Shaping a minibinder against a Vibrio acetyltransferase

The target is an acetyltransferase from Vibrio, or possibly one domain of it. Its binding site spans helices, strands and loops, mixing hydrophobic patches with charged side chains and exposed backbone.

Target sequence: MRVEIVDWQSKDEIFLVRNTVFTAEQGIDTNLDFDGQDDGAVHALVYEKDEPIATGRMLEDGHIGRIAVLISHRGKGLGASIMKALVDEARLRNFARVYLGAQVHALDFYQKLGFEPIGERYEEVGIEHQTMQLSLN

Starting sequence of the 93-residue minibinder: MKLEGFSKEEIIEKVVEKILENYKGKVDDELKEFMKKILLPLFEVYNIIEVESTENGGTILKAISKKGKEVIFYLGLFYRDENGELDYDPLGR

Folding the sequences together gives this model.
Amino acid sequence: MRVEIVDWQSKDEIFLVRNTVFTAEQGIDTNLDFDGQDDGAVHALVYEKDEPIATGRMLEDGHIGRIAVLISHRGKGLGASIMKALVDEARLRNFARVYLGAQVHALDFYQKLGFEPIGERYEEVGIEHQTMQLSLN
Amino acid sequence: MKLEGFSKEEIIEKVVEKILENYKGKVDDELKEFMKKILLPLFEVYNIIEVESTENGGTILKAISKKGKEVIFYLGLFYRDENGELDYDPLGR
Repeated sequence: MRVEIVDWQSKDEIFLVRNTVFTAEQGIDTNLDFDGQDDGAVHALVYEKDEPIATGRMLEDGHIGRIAVLISHRGKGLGASIMKALVDEARLRNFARVYLGAQVHALDFYQKLGFEPIGERYEEVGIEHQTMQLSLN
Repeated sequence: MKLEGFSKEEIIEKVVEKILENYKGKVDDELKEFMKKILLPLFEVYNIIEVESTENGGTILKAISKKGKEVIFYLGLFYRDENGELDYDPLGR
């Protein structure tokens, strides 16, 4: 498997993975998934034999989200691999930090990756979240 | 599986049992305790009223927030890494 940093020219591959996971599997409206910020964002794609199997997004302000792994490839640490690839790219681009909203039961996962909680917990669509950040440099 | 009417301790056990239905690998007390540790923050914040398996071996929880709102959690995957260490991947669901 290989991990590539890509841009929105890879939109068909990114769409395939995100639509399969967020819309077909989880029932999220396509317009909520694709929010108009993809064109200016950094993306990661994971390939197996040239087939896209996982993706993630980092916005220009360092927000990481939209991480999706196809059902057939789960349990292999690909989410963590995507996170590491995006963080590495953020360092190359001299970002001051990266950040994300974590559900409360996922905090240990992000803490193992070096993220720390900031601010108060908040609710989004009835689900409690904690902002987690990683200072770069 | 509906979970209304069970104690919180019973609900935790039933959720762990549901996750284990699709778990591939060694099932032992270490794994069960790890699952409970990861899930404890959800049980402290939410009233879990239903648990189901997904086709991919994941788990869906239906819950009631402290404000009475129904929410759905799509749990990630519990697994052992290459070194045999337990982990939870919230991103690999």

Every structure and outcome here is a computed prediction, with no measurement of binding behind it. Each step alters the parent sequence, meaning the best design so far, and is compared with it.

The first step puts lysine in place of Asn56 and tyrosine in place of Phe73, and scores far below the parent sequence. The loop asparagine hydrogen-bonds to target Glu25 and touches target Ile71, while the phenylalanine, on strand 3, rests against target Ile127. The variant cannot be placed reliably on the target, so neither change can be singled out. Both are dropped.

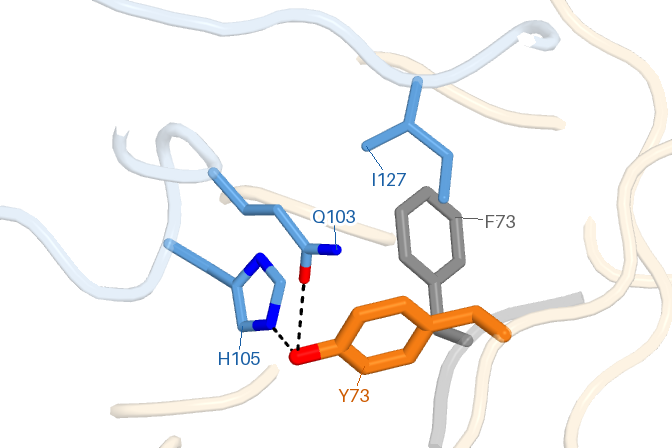
Tyrosine in place of Phe73 near target Gln103, His105 and Ile127, with the old side chain gray, the new one orange and target residues blue. Here and below, any dashes link polar atoms that lie close in one sampled model; the discussion ignores those that don't recur across predictions.

Tyrosine in place of Gly58, with leucine in place of Phe73, scores above the parent sequence. The glycine on strand 2 has no lasting contact, whereas tyrosine lies against target Glu25 and Arg74 and hydrogen-bonds to both. Leucine keeps the contact with target Ile127. The tyrosine's new contacts offer a plausible explanation, though its effect is not isolated. Both changes carry forward.

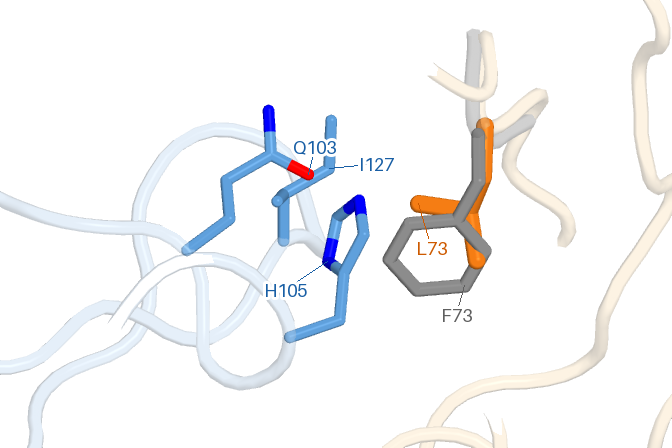
Leucine in place of Phe73, near target Gln103, His105 and Ile127.

With glutamine in place of Leu42 and leucine in place of Tyr74, the design scores far below the parent sequence. Leu42, on helix 2, normally meets target His105, and Tyr74, on strand 3, meets target Gln26. No dependable arrangement emerges for the variant, perhaps because it gives up both a hydrophobic contact and an aromatic one.

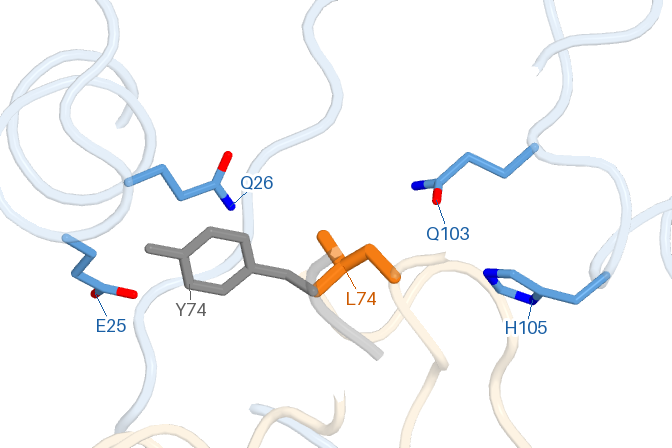
Leucine in place of Tyr74, near target Glu25, Gln26, Gln103 and His105.

Asparagine in place of Tyr46 scores below the parent sequence. From its loop, the tyrosine hydrogen-bonds to the backbone of target Glu128. Asparagine only grazes target Gly126 and is probably too short to make that bond. Binder Pro41 also loses its contact with target Val104.

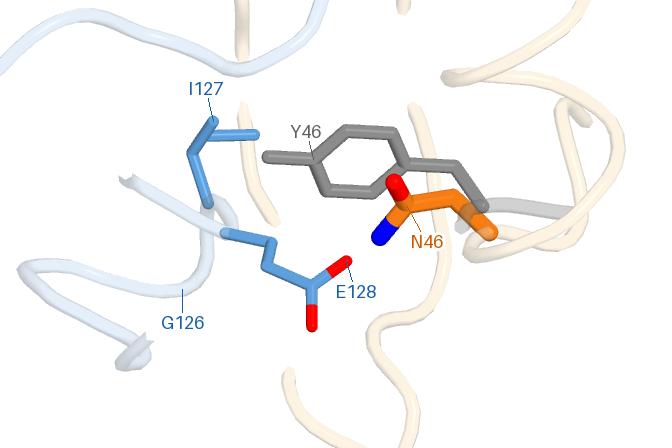
Asparagine in place of Tyr46, near target Gly126, Ile127 and Glu128.

On helix 2, isoleucine in place of Leu42 and lysine in place of Val45 together score far below the parent sequence. The original leucine sits against target His105, and the valine against target Val104 and Glu128. Altered branching or a new charge may spoil that fit, but the variant's position is too uncertain to tell.

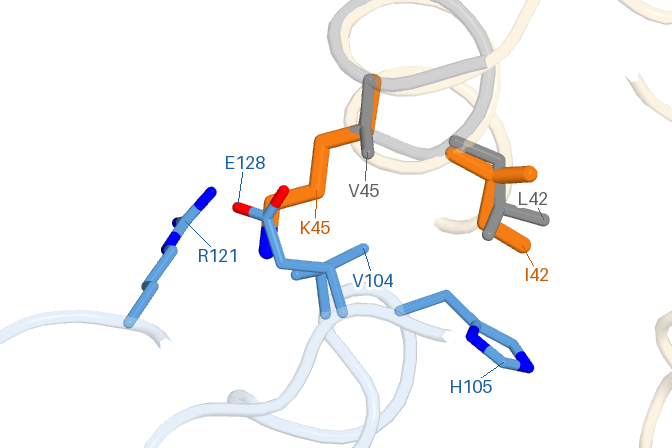
Lysine in place of Val45 and isoleucine in place of Leu42, overlaid on the parent's pose near target Val104, His105, Arg121 and Glu128.

A step with arginine in place of Tyr74 scores below the parent sequence. The tyrosine lies against target Gln26, which arginine hardly reaches. A flat ring probably gives the glutamine a better surface than a flexible, charged chain does.

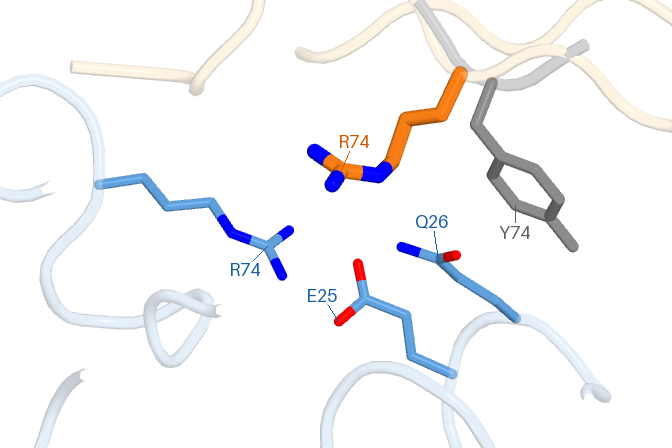
Arginine in place of binder Tyr74, near target Glu25, Gln26 and Arg74.

Leucine in place of Tyr74, paired with glycine in place of Tyr88, scores far below the parent sequence. This removes the ring beside target Gln26 and the strand 5 side chain that touches and hydrogen-bonds to target His105. Glycine may also loosen the strand. With no trustworthy model of the complex, the cost cannot be divided between the changes.

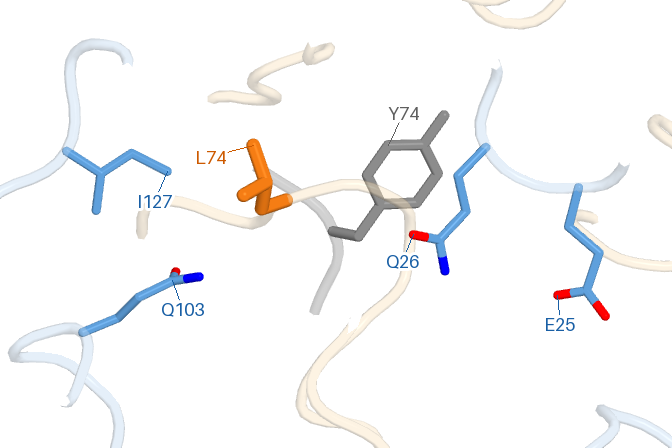
Leucine in place of Tyr74, near target Glu25, Gln26, Gln103 and Ile127.

Histidine in place of Tyr46, paired with glutamate in place of Asp89, scores far above the parent sequence. Histidine keeps the hydrogen bond to the backbone of target Glu128 and adds contact with target Ile127. On strand 5, aspartate merely brushes target Phe109, but the longer glutamate hydrogen-bonds to the backbone of target Gly79.

The binder also shifts. Its Ile38 meets target Asp108 and its Lys66 makes a backbone hydrogen bond to target Glu123, while its Leu91 leaves target Ile67 and Gly79. This step alone cannot apportion the gain, and both changes carry forward.

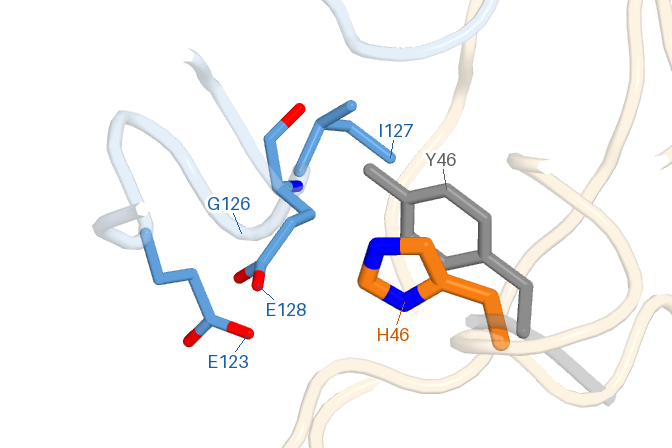
Histidine in place of Tyr46, near target Glu123, Gly126, Ile127 and Glu128.

With leucine in place of Lys67 and alanine in place of Arg93, the design scores about level with the parent sequence. Before and after, these loop positions make only glancing contact, the first with target Glu123 and the second around target Gly65 and Arg66. That may be why the changes matter little. Neither is kept.

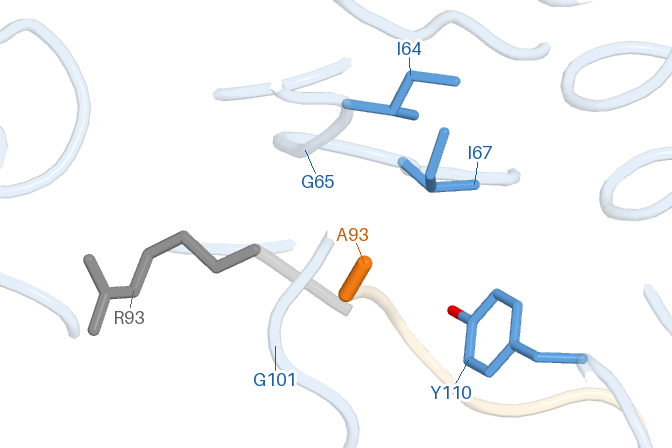
Alanine in place of Arg93, with the old binder overlaid on the new pose near target Gly65, Ile67, Gly101 and Tyr110.

Aspartate in place of Glu89 scores far below the parent sequence. The hydrogen bond to the backbone of target Gly79 gives way to contact with target Phe109, and binder Ile38, Leu77 and Tyr79 all lose contacts. This reversal isolates position 89. Since the charge is unchanged, glutamate's extra methylene probably supplies the reach needed to meet the target backbone.

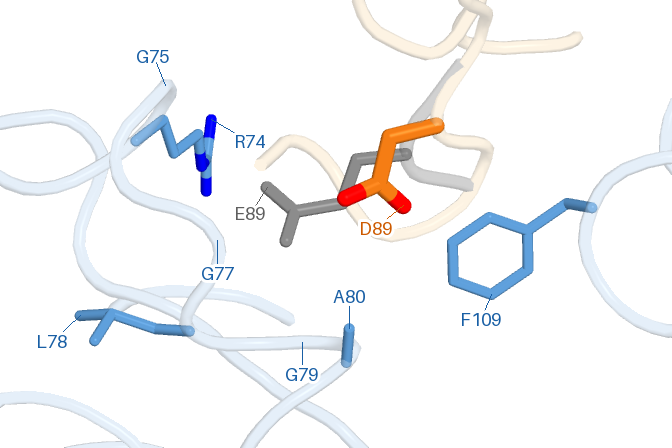
Aspartate in place of Glu89, near target Gly75, Leu78, Gly79 and Phe109.

On strand 2, phenylalanine in place of Ser65 scores much the same as the parent sequence. Serine touches target Gly126, and the ring extends that contact to target Glu123 and Glu128. However, binder Lys66 loses its interactions with those same glutamates, including a salt bridge. Gain and loss appear to cancel, and serine stays.

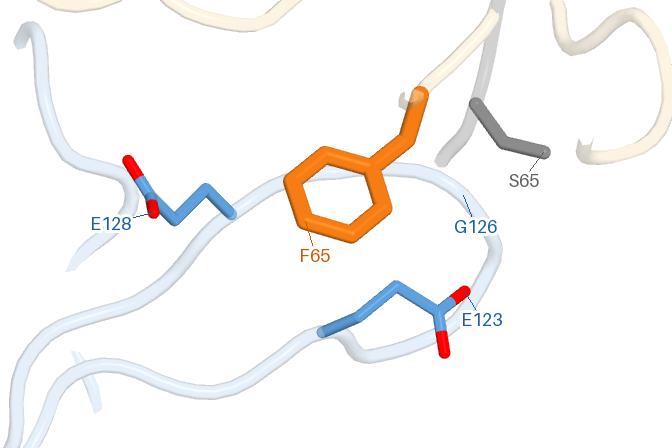
Phenylalanine in place of Ser65, near target Glu123, Gly126 and Glu128.

Combining lysine in place of Val45 with tyrosine in place of His46 scores far below the parent sequence. Lysine keeps valine's contact with target Glu128 and adds a salt bridge, but comes close to positively charged target Arg121. Tyrosine bonds to the target backbone at Gly126 and Glu128, yet lacks histidine's contact with target Ile127. Binder Ile38 and Pro41 lose contacts too. Repulsion, the larger ring or both may outweigh the new bonds.

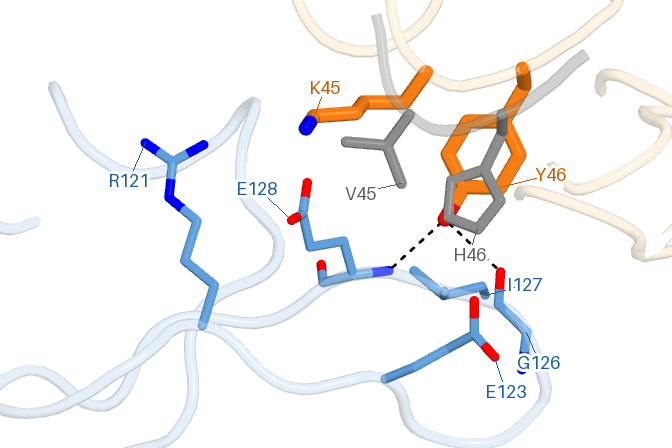
Tyrosine in place of His46 and lysine in place of Val45, near target Arg121, Gly126, Ile127 and Glu128.

Tyrosine in place of Asn56 scores below the parent sequence. The loop asparagine now only skims target Glu25 and Ile71, while tyrosine settles against both. The contacts do not explain the decline.

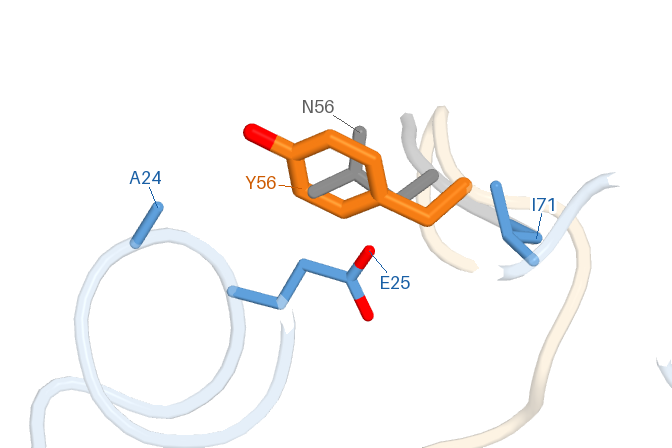
Tyrosine in place of Asn56, near target Ala24, Glu25 and Ile71.

A step with phenylalanine in place of Val71, on strand 3, scores below the parent sequence. Either side chain lies against target Gly126 and Ile127, but with the ring present, binder Lys66 loses its packing against target Glu123. The added bulk finds no new partner and may disturb the fit nearby.

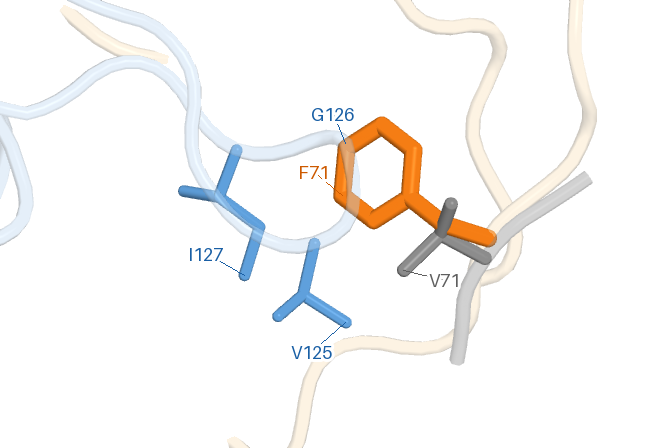
Phenylalanine in place of Val71, near target Val125, Gly126 and Ile127.

Lysine in place of Leu75 and isoleucine in place of Gly92, both in loops, score far below the parent sequence. Position 75 stays at the fringe of target His105. Glycine's backbone hydrogen bond to the backbone of target Ile67 is exchanged for hydrophobic contact with target Ile67, Phe109 and Tyr110, and binder Leu42 and Leu73 come away from target His105. The bond may depend on glycine's flexibility, though the lysine could also be responsible for the drop.

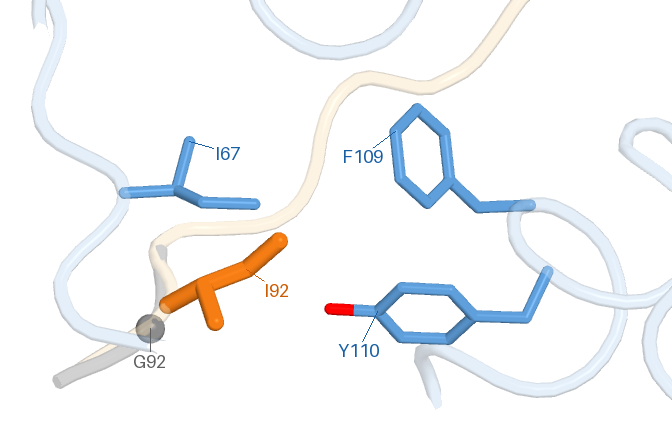
Isoleucine in place of Gly92, near target Ile67, Phe109 and Tyr110.

On strand 4, valine in place of Leu77 scores above the parent sequence. Both residues rest against target Arg74, but binder Glu89 gains a hydrogen bond to the backbone of target Leu78. That bond also appears in the step changing Lys67 and Arg93, without benefit, so valine's compact shape or preference for strands may contribute. The change carries forward.

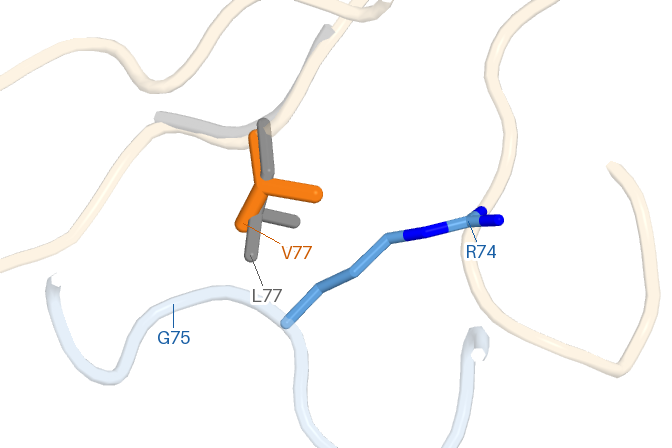
Valine in place of Leu77, near target Arg74 and Gly75.

With tyrosine in place of Val71 and lysine in place of Tyr79, the design scores far below the parent sequence. The valine normally fits against target Gly126 and Ile127, and Tyr79, on strand 4, covers target Gly75. The variant has no convincing placement. Crowding at one position or loss of the ring at the other could be the cause, and neither change is kept.

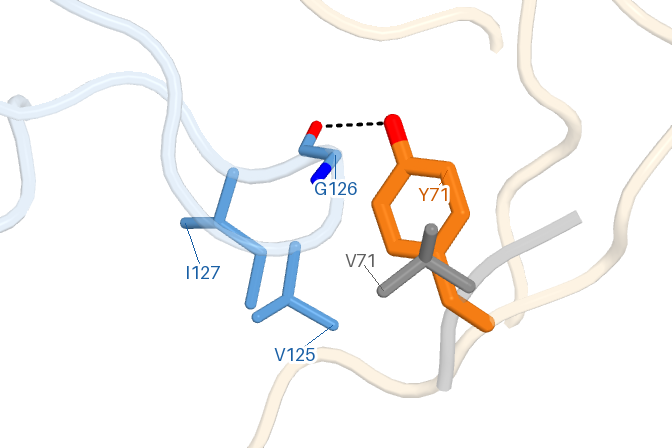
Tyrosine in place of Val71, near target Val125, Gly126 and Ile127.

The best design overall carries His46, Tyr58, Leu73, Val77 and Glu89. It scores far above the start, and its interface is predicted with confidence.

Final sequence: MKLEGFSKEEIIEKVVEKILENYKGKVDDELKEFMKKILLPLFEVHNIIEVESTENGYTILKAISKKGKEVILYLGVFYRDENGELDYEPLGR

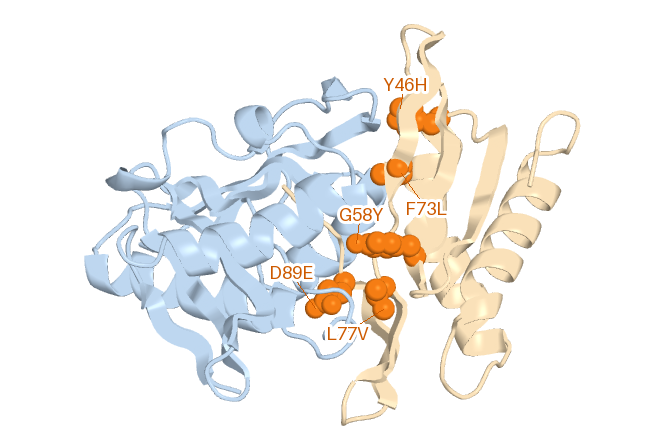
The final complex, with the target pale blue, the binder pale orange and side chains that differ from the start as orange spheres.

The predictions favor a binder that reaches this target's exposed backbone. The clearest case is glutamate at binder position 89, which in the final model bonds to the backbone of target Gly75, Leu78 and Gly79. Position 46 appears to need enough length to reach the backbone of target Glu128, which histidine supplies while also touching target Ile127.

Around those bonds, the favored design sets tyrosines against polar residues and glycine: Tyr58 at target Glu25 and Arg74, Tyr74 at target Gln26, Tyr79 at target Gly75 and Tyr88 at target His105. Aliphatic side chains fill in, with Leu42 and Leu73 at target His105, Val45 at target Glu128, Val71 at target Ile127 and Val77 at target Arg74. Of these, only Tyr74, Val71 and Val77 are supported by single changes.

The predictions argue against aspartate at binder position 89, asparagine at 46, arginine at 74 and large rings at 56 or 71. Paired changes also suggest caution about lysine at 45, near target Arg121, and about replacing binder Gly92. Filling more space is not enough here: the models favor side chains that reach their partners while leaving neighboring contacts intact.